# Fitting a helical minibinder to Cas2

How do you grip a protein surface where aromatic rings sit among hydroxyls, amides and charges? Covering a ring can be favorable, but any polar neighbor buried along with it loses its water and needs a new partner. That is the problem posed by this largely helical site on the CRISPR-associated protein Cas2 from Pseudomonadota.

Here is the target: MKYLITYDNKPPRNYTALYTLLNSWSAARVAESVWLAELKGPASAVRDLVRAKLDPSDRVVVIELKTGSDWATCHALPAGNDWLKRNL

And here is our starting minibinder, 90 residues long: SKEEKEKTISKFIVKVYEAMGKALERIKDPKAQDELNDIAAELQNHGRSDPEALKKVMAASREWVKKNPQFKAEMDKALAVMNKMLKFLQ

Predicted complex (target, then binder):
């Protein structure tokens, strides 16, 4: 399943635990707090894994993306923009 | 394949972040913390796919170590992995 994952970006924090998780999934960063990934398992499981690497008060949103969904970007990070071209 | 290359790069990056993360856990100076976070972000955003950007990340990492020599062990490990990444990207 294809997911958009976003969270509160609240410096100063050490995000390397979150980055390690997301890179273990080969997730593609498209914006500062927005990542794209293809994963097995439901959105609630993805949310819980991401939430565990963040502050308890942080908001997390996980939305399933469907192949063929419309999309557009402006100044997107290269990995995320490439991911969108390949996967949607 | 491009998918296999992306998986290989992701494995290198995880090893870099494991090393940088150990340093980040111990940094007490907010300026040093911000600078290393910026290096980590630049690796993720550009260095993972562009050899010239990766060279800049490695140079910035070496300059950061000169200013923060107490973290040399962690950063030398990160730099060694980045050097392997650079050879893979070229």
């Amino acid at each position: 399943m294809k997911y958009l994952i976003t969270y509160d970006n609240k410096p100063p924090r050490n995000y390397t635990a979150l980055y390690t998780l997301l890179n273990s999934w080969s997730a593609a960063r498209v914006a500062e707090s927005v990542w794209l990934a293809e994963l097995k398992g439901p959105a609630s499981a993805v949310r819980d894994l991401v939430r565990a690497k963040l502050d308890p008060s942080d908001r997390v949103v996980v939305i399933e993306l469907k192949t063929g969904s419309d999309w557009a970007t402006c100044h997107a990070l290269p990995a995320g923009n490439d991911w969108l071209k390949r996967n949607l | 394949s491009k998918e296999e290359k992306e998986k290989t790069i992701s494995k290198f990056i995880v090893k870099v972040y494991e090393a940088m993360g150990k340093a980040l856990e111990r940094i007490k100076d907010p300026k040093a913390q911000d600078e290393l976070n910026d290096i980590a972000a630049e690796l993720q955003n550009h260095g993972r796919s562009d050899p010239e950007a990766l060279k800049k990340v490695m140079a910035a990492s070496r300059e950061w170590v000169k200013k923060n020599p107490q973290f040399k062990a962690e950063m030398d490990k990160a730099l060694a992995v980045m050097n392997k990444m650079l050879k893979f990207l070229q």

Nothing here has been assayed; the structures and all effects on binding are a model's predictions. At each step we mutate the best binder so far, the parent sequence, and compare the variant with it.

## The middle of the binder's first two helices

Following G21Y and H46V, the complex is predicted to show impaired binding. The first mutation puts a large ring on helix 1, and the second puts a branched hydrophobic side chain on helix 2. Neither the start nor this variant can be placed reliably on the target, so we have no contacts to explain the result.

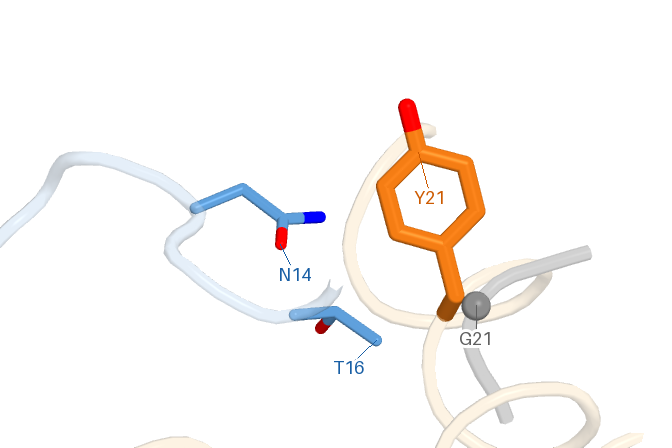
G21Y is shown near target Asn14 and Thr16, with the old side chain gray, the new one orange and the target's residues blue. The close-ups each come from a single predicted structure, whose polar contacts are dashed; the text follows the consensus of the predictions, so the two can differ.

In the A41D variant, the modelled bond with the target is stronger than in the parent sequence. With alanine at this helix 2 position the docking is uncertain, whereas Asp41 forms a hydrogen bond to target Tyr19 and a salt bridge with target Arg29. Those partners apparently outweigh the like charge of nearby target Glu32. We carry A41D forward.

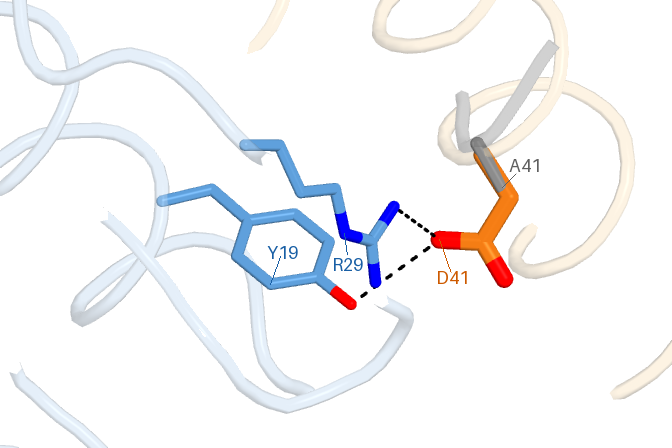
A41D is shown with target Tyr19 and Arg29.

D41L, compared with the new parent sequence, produces far looser predicted binding. Leucine roughly shares aspartate's shape but can make neither the hydrogen bond nor the salt bridge, and the binder no longer settles into a clear position. Shape alone seems insufficient here.

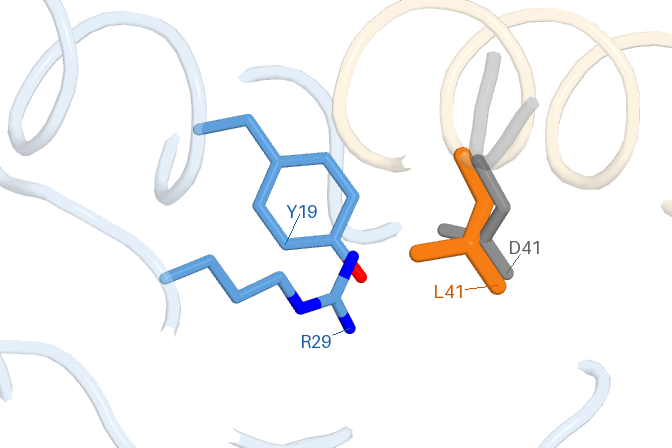
D41L is shown with target Tyr19 and Arg29.

## Around the polar side chains

With K2N and R48T, the computed complex stays about as stable as before. Binder Lys2, at the start of helix 1, gives up a salt bridge with target Asp82 but also escapes the like charge of target Arg86, so the effects may cancel. On helix 2, binder Arg48 gives up its hydrogen bond to target Asn23. Neither replacement keeps a steady contact, and we retain the parent sequence.

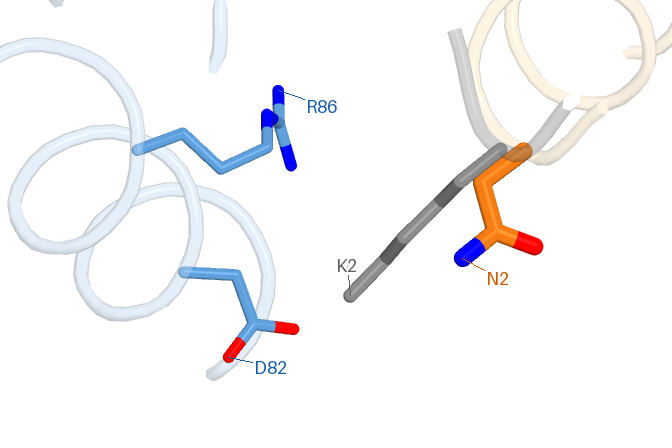
K2N is shown with target Asp82 and Arg86.

What happens to predicted binding with N45M is that it goes down. Binder Asn45, on helix 2, hydrogen-bonds to target Arg29 and rests against target Leu77. Methionine might suit the leucine, but it lacks the amide oxygen that partners the arginine, which may be why the docking becomes uncertain.

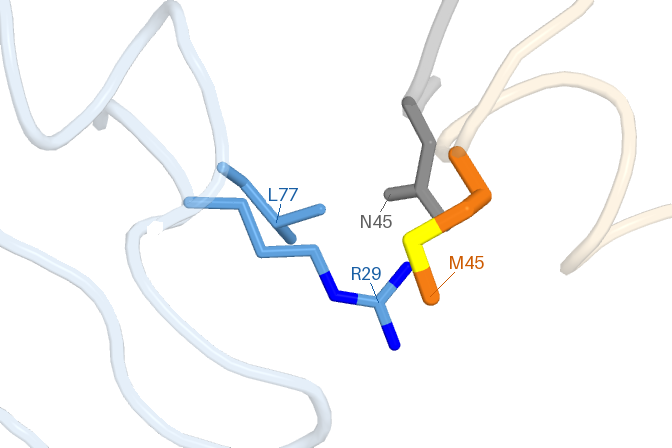
N45M is shown with target Arg29 and Leu77.

G21E and Q33I together weaken modelled binding. Binder Gly21 only grazes target Asn14 and Thr16, while Glu21 lies against target Ala17 and hydrogen-bonds to its backbone. On helix 2, Ile33 loses glutamine's faint contact with the target loop from Pro12 to Asn14. Elsewhere, binder Tyr17 trades target Thr16 for Thr20, and binder Val14 picks up target Ser24. We cannot separate the two mutations, but notice that a new hydrogen bond guarantees nothing.

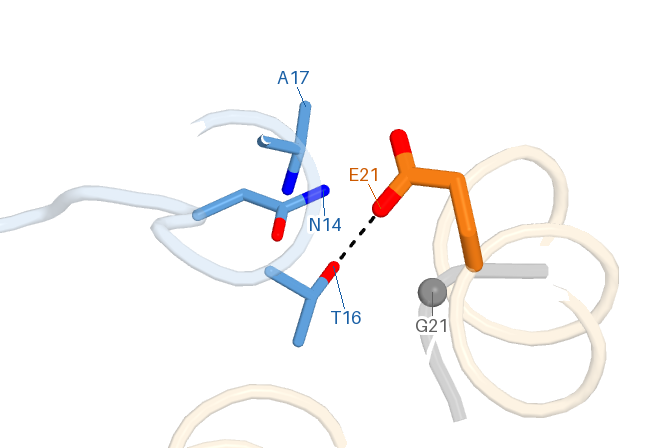
G21E is shown with target Asn14, Thr16 and Ala17.

## Along the face of helix 2

Following D41Q, the complex is expected to show impaired binding. Binder Gln41 still leans on target Tyr19, but the hydrogen bond to it and the salt bridge with target Arg29 are gone. Alanine, leucine and glutamine all trail aspartate, which suggests that this position wants a short, negatively charged side chain.

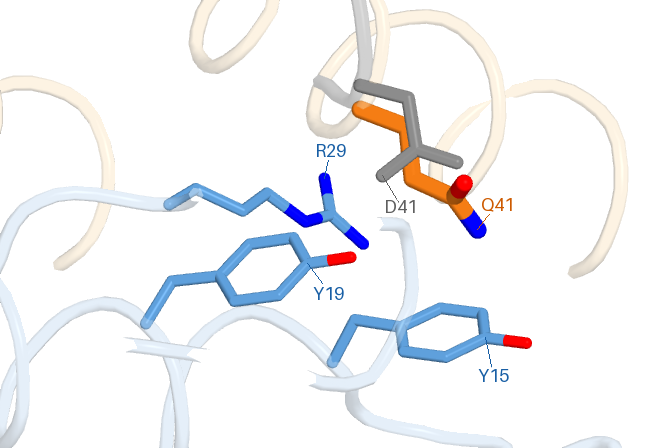
D41Q is shown with target Tyr15, Tyr19 and Arg29.

In the R48H variant, the predicted bond with the target is weaker than in the parent sequence. Binder Arg48 hydrogen-bonds to target Asn23, while the shorter histidine merely brushes target Ala79. The lost bond is an incomplete explanation, since the variant with K2N and R48T loses it too at no evident cost.

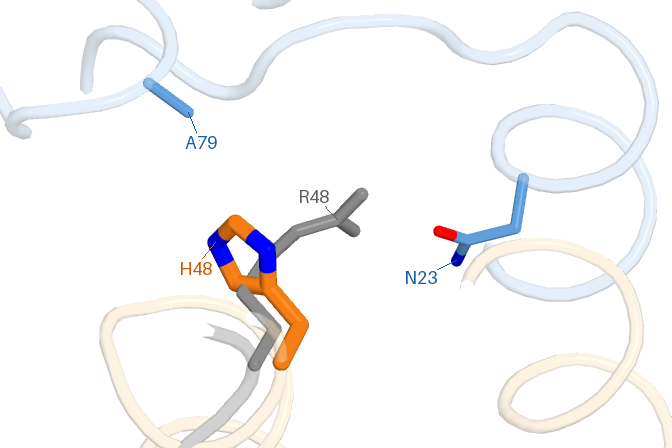
R48H is shown with target Asn23 and Ala79.

V14Y with Q44H, compared with the parent sequence, produces far looser computed binding. Binder Val14 presses on target Asn23 from helix 1, while binder Gln44 hydrogen-bonds to that same residue from helix 2 and lies against target Trp35. With rings at both positions, the binder has no dependable placement. Crowding is plausible, though either mutation could be responsible.

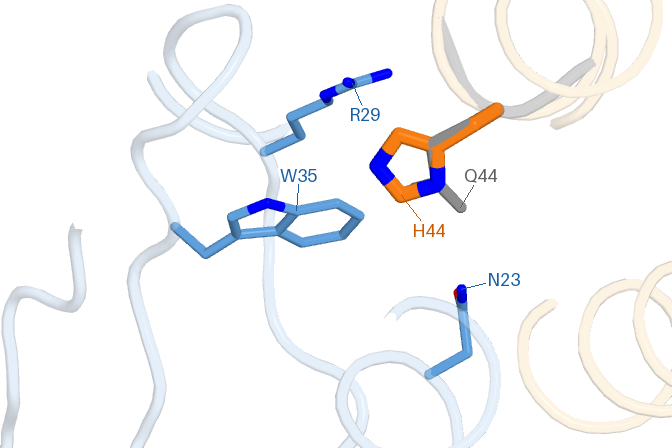
Q44H is shown with target Asn23, Arg29 and Trp35, with the variant laid onto the parent's pose.

Owing to Q44M alone, the modelled complex weakens greatly, and the docking again becomes unclear. Methionine has about glutamine's reach and could in principle cover target Trp35, but it has no amide to offer target Asn23. We can infer that this polar pairing matters.

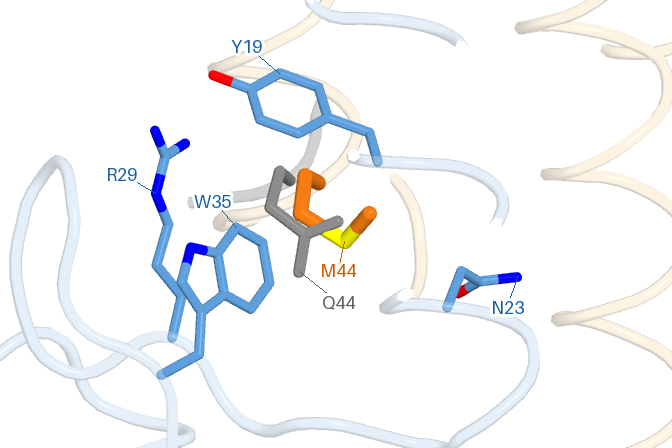
Q44M is shown with target Tyr19, Asn23, Arg29 and Trp35.

## Around target Asn23

What happens to predicted binding with I13L is that it goes up. Both isomers sit against target Asn23 from helix 1, but leucine branches farther from the backbone and generally suits a helix better, so it may seat more comfortably. Binder Ser10 now also meets target Asn23, while binder Arg48 loses its hydrogen bond there. I13L joins A41D in the parent sequence.

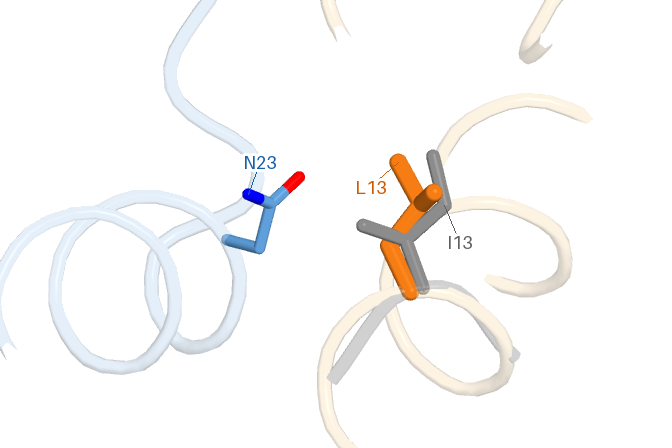
I13L is shown with target Asn23.

L13Y greatly weakens computed binding to the target. The tyrosine still contacts target Asn23, but binder Ser10 no longer does. A likely reading is that the ring and its hydroxyl need more room than this spot offers.

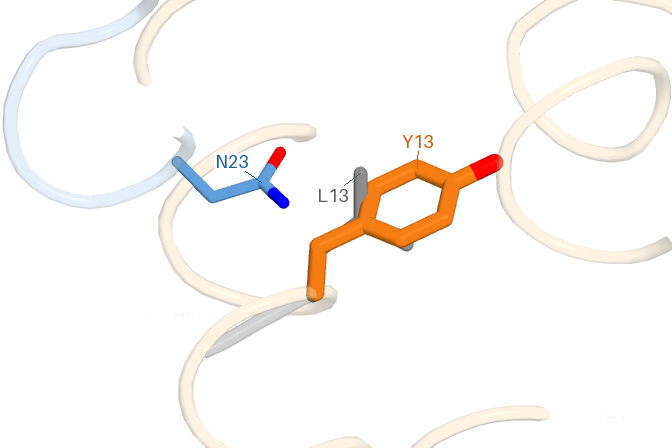
L13Y is shown with target Asn23.

Following L13T and A40Y, the complex is predicted to show severely impaired binding. Binder Thr13 stays against target Asn23, though binder Ser10 loses that contact. On helix 2, Tyr40 keeps alanine's contact with target Tyr19 and adds packing and a hydrogen bond with target Thr16, which binder Tyr17 no longer touches. Threonine may fill its space poorly, or the new ring may displace a neighbor; this step cannot tell us which.

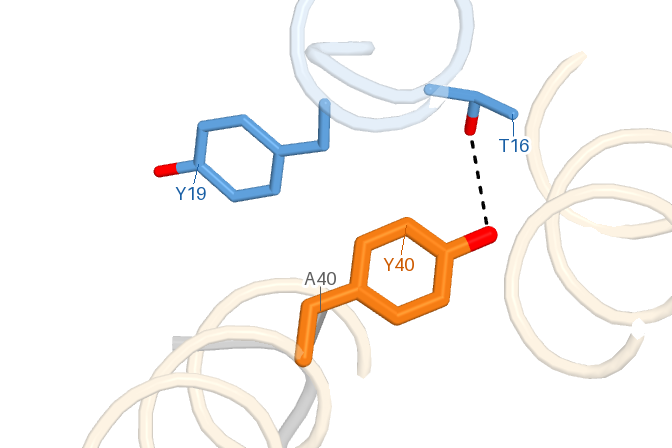
A40Y is shown with target Thr16 and Tyr19.

In the Q44M variant, now built on the parent sequence carrying Leu13, the modelled bond with the target is far weaker. Glutamine's hydrogen bond to target Asn23 and its contact with target Trp35 again give way to uncertain docking. The preference for glutamine holds in both backgrounds.

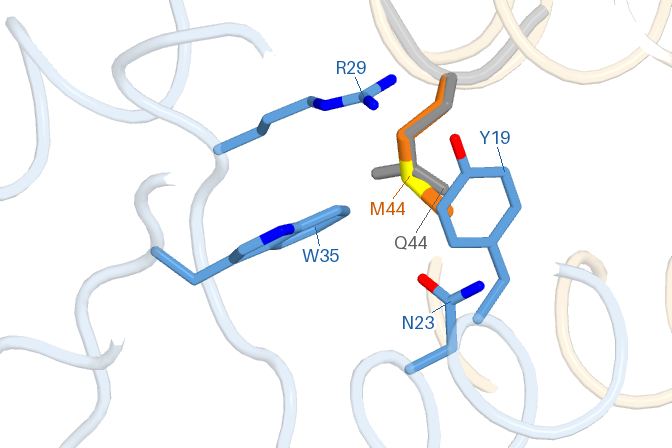
Q44M is shown with target Tyr19, Asn23, Arg29 and Trp35.

L13F, compared with the parent sequence, produces looser predicted binding. Binder Phe13 still touches target Asn23, and binder Arg48 regains its hydrogen bond there, but binder Ser10 loses its contact. The penalty is smaller than tyrosine's, consistent with a ring fitting awkwardly and a hydroxyl adding to the cost.

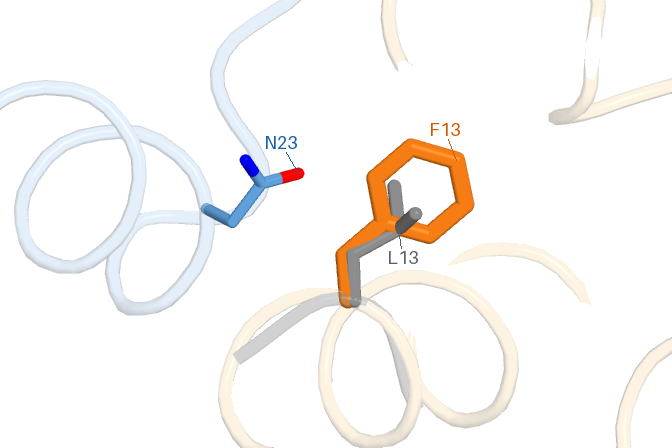
L13F is shown with target Asn23.

## Helix 1 against target Asn14 to Thr20

Owing to E18S, the computed complex weakens. At binder position 18, glutamate and serine both only skim target Thr20, so the contacts do not explain this. Serine's lower tendency to form helices is one possibility.

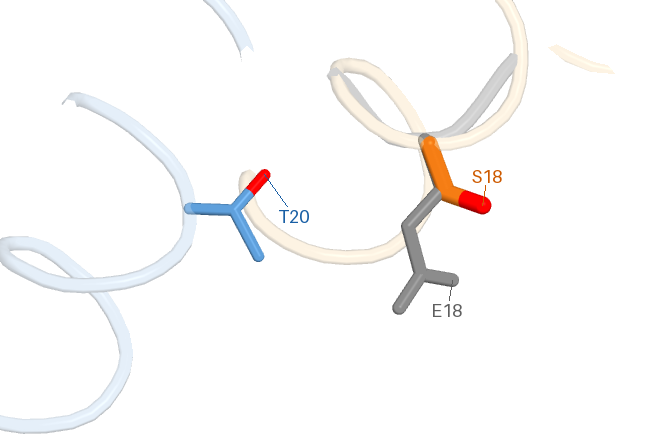
E18S is shown with target Thr20.

What happens to predicted binding with L24A and A78V is that it goes up sharply. Binder Leu24 lies against target Asn14 and Thr16, and the smaller alanine keeps only Asn14. Contacts shift along helix 1: binder Met20 takes over from Tyr17 on target Thr16, binder Glu18 settles onto target Thr20, and binder Ser10 trades target Asn23 for Ser26. Removing bulk may let the helix reseat. However, Val78 on helix 4, though it has no stable target contact, could act through the binder's fold, so neither mutation gets sole credit. We keep both.

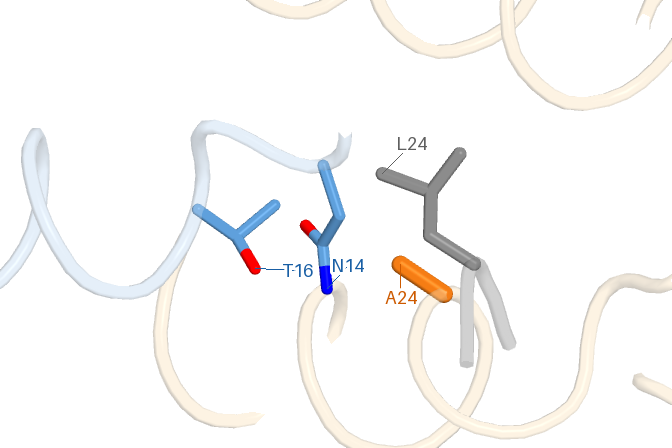
L24A is shown with target Asn14 and Thr16.

## The whole interface

The best design overall carries I13L, L24A, A41D and A78V. It has a confidently modelled interface and is predicted to bind far better than the start.

Its sequence is: SKEEKEKTISKFLVKVYEAMGKAAERIKDPKAQDELNDIADELQNHGRSDPEALKKVMAASREWVKKNPQFKAEMDKVLAVMNKMLKFLQ

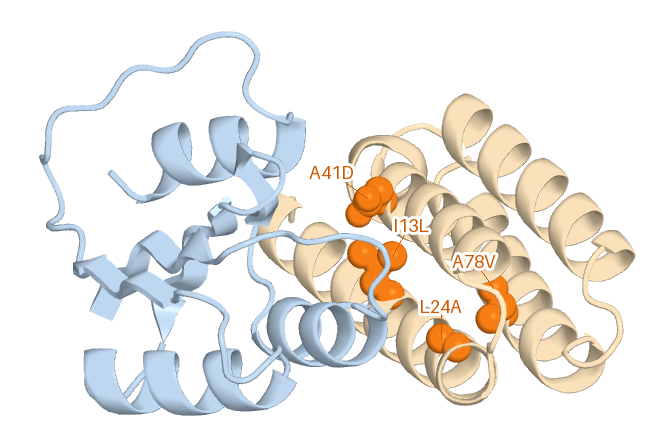
The whole complex is shown with the target pale blue, the binder pale orange and the side chains that differ from the start as orange spheres.

So what does this target want? On binder helix 2, the predictions favor matched polar groups: a carboxylate at Asp41 for target Tyr19 and Arg29, an amide at Gln44 that bonds to target Asn23 while lying against Arg29 and Trp35, and an amide at Asn45 that bonds to target Arg29 beside Leu77. Binder Gln33 and Asn37 extend the interface to the loop around target Arg13, though neither is tested alone.

On helix 1, they favor modest bulk: Leu13 against target Asn23, alongside the retained Val14, with glutamate rather than serine at position 18, and a small Ala24 accompanied by Val78 on helix 4. Binder Tyr17 and Met20 cover target Tyr19, Thr20 and Thr16 between them.

The predictions argue against hydrophobic replacements at binder positions 41, 44 and 45, against neutralizing Asp41, and against aromatic rings at position 13. Tyrosines at binder positions 14, 21 and 40 also call for caution, although each appears only alongside a second mutation.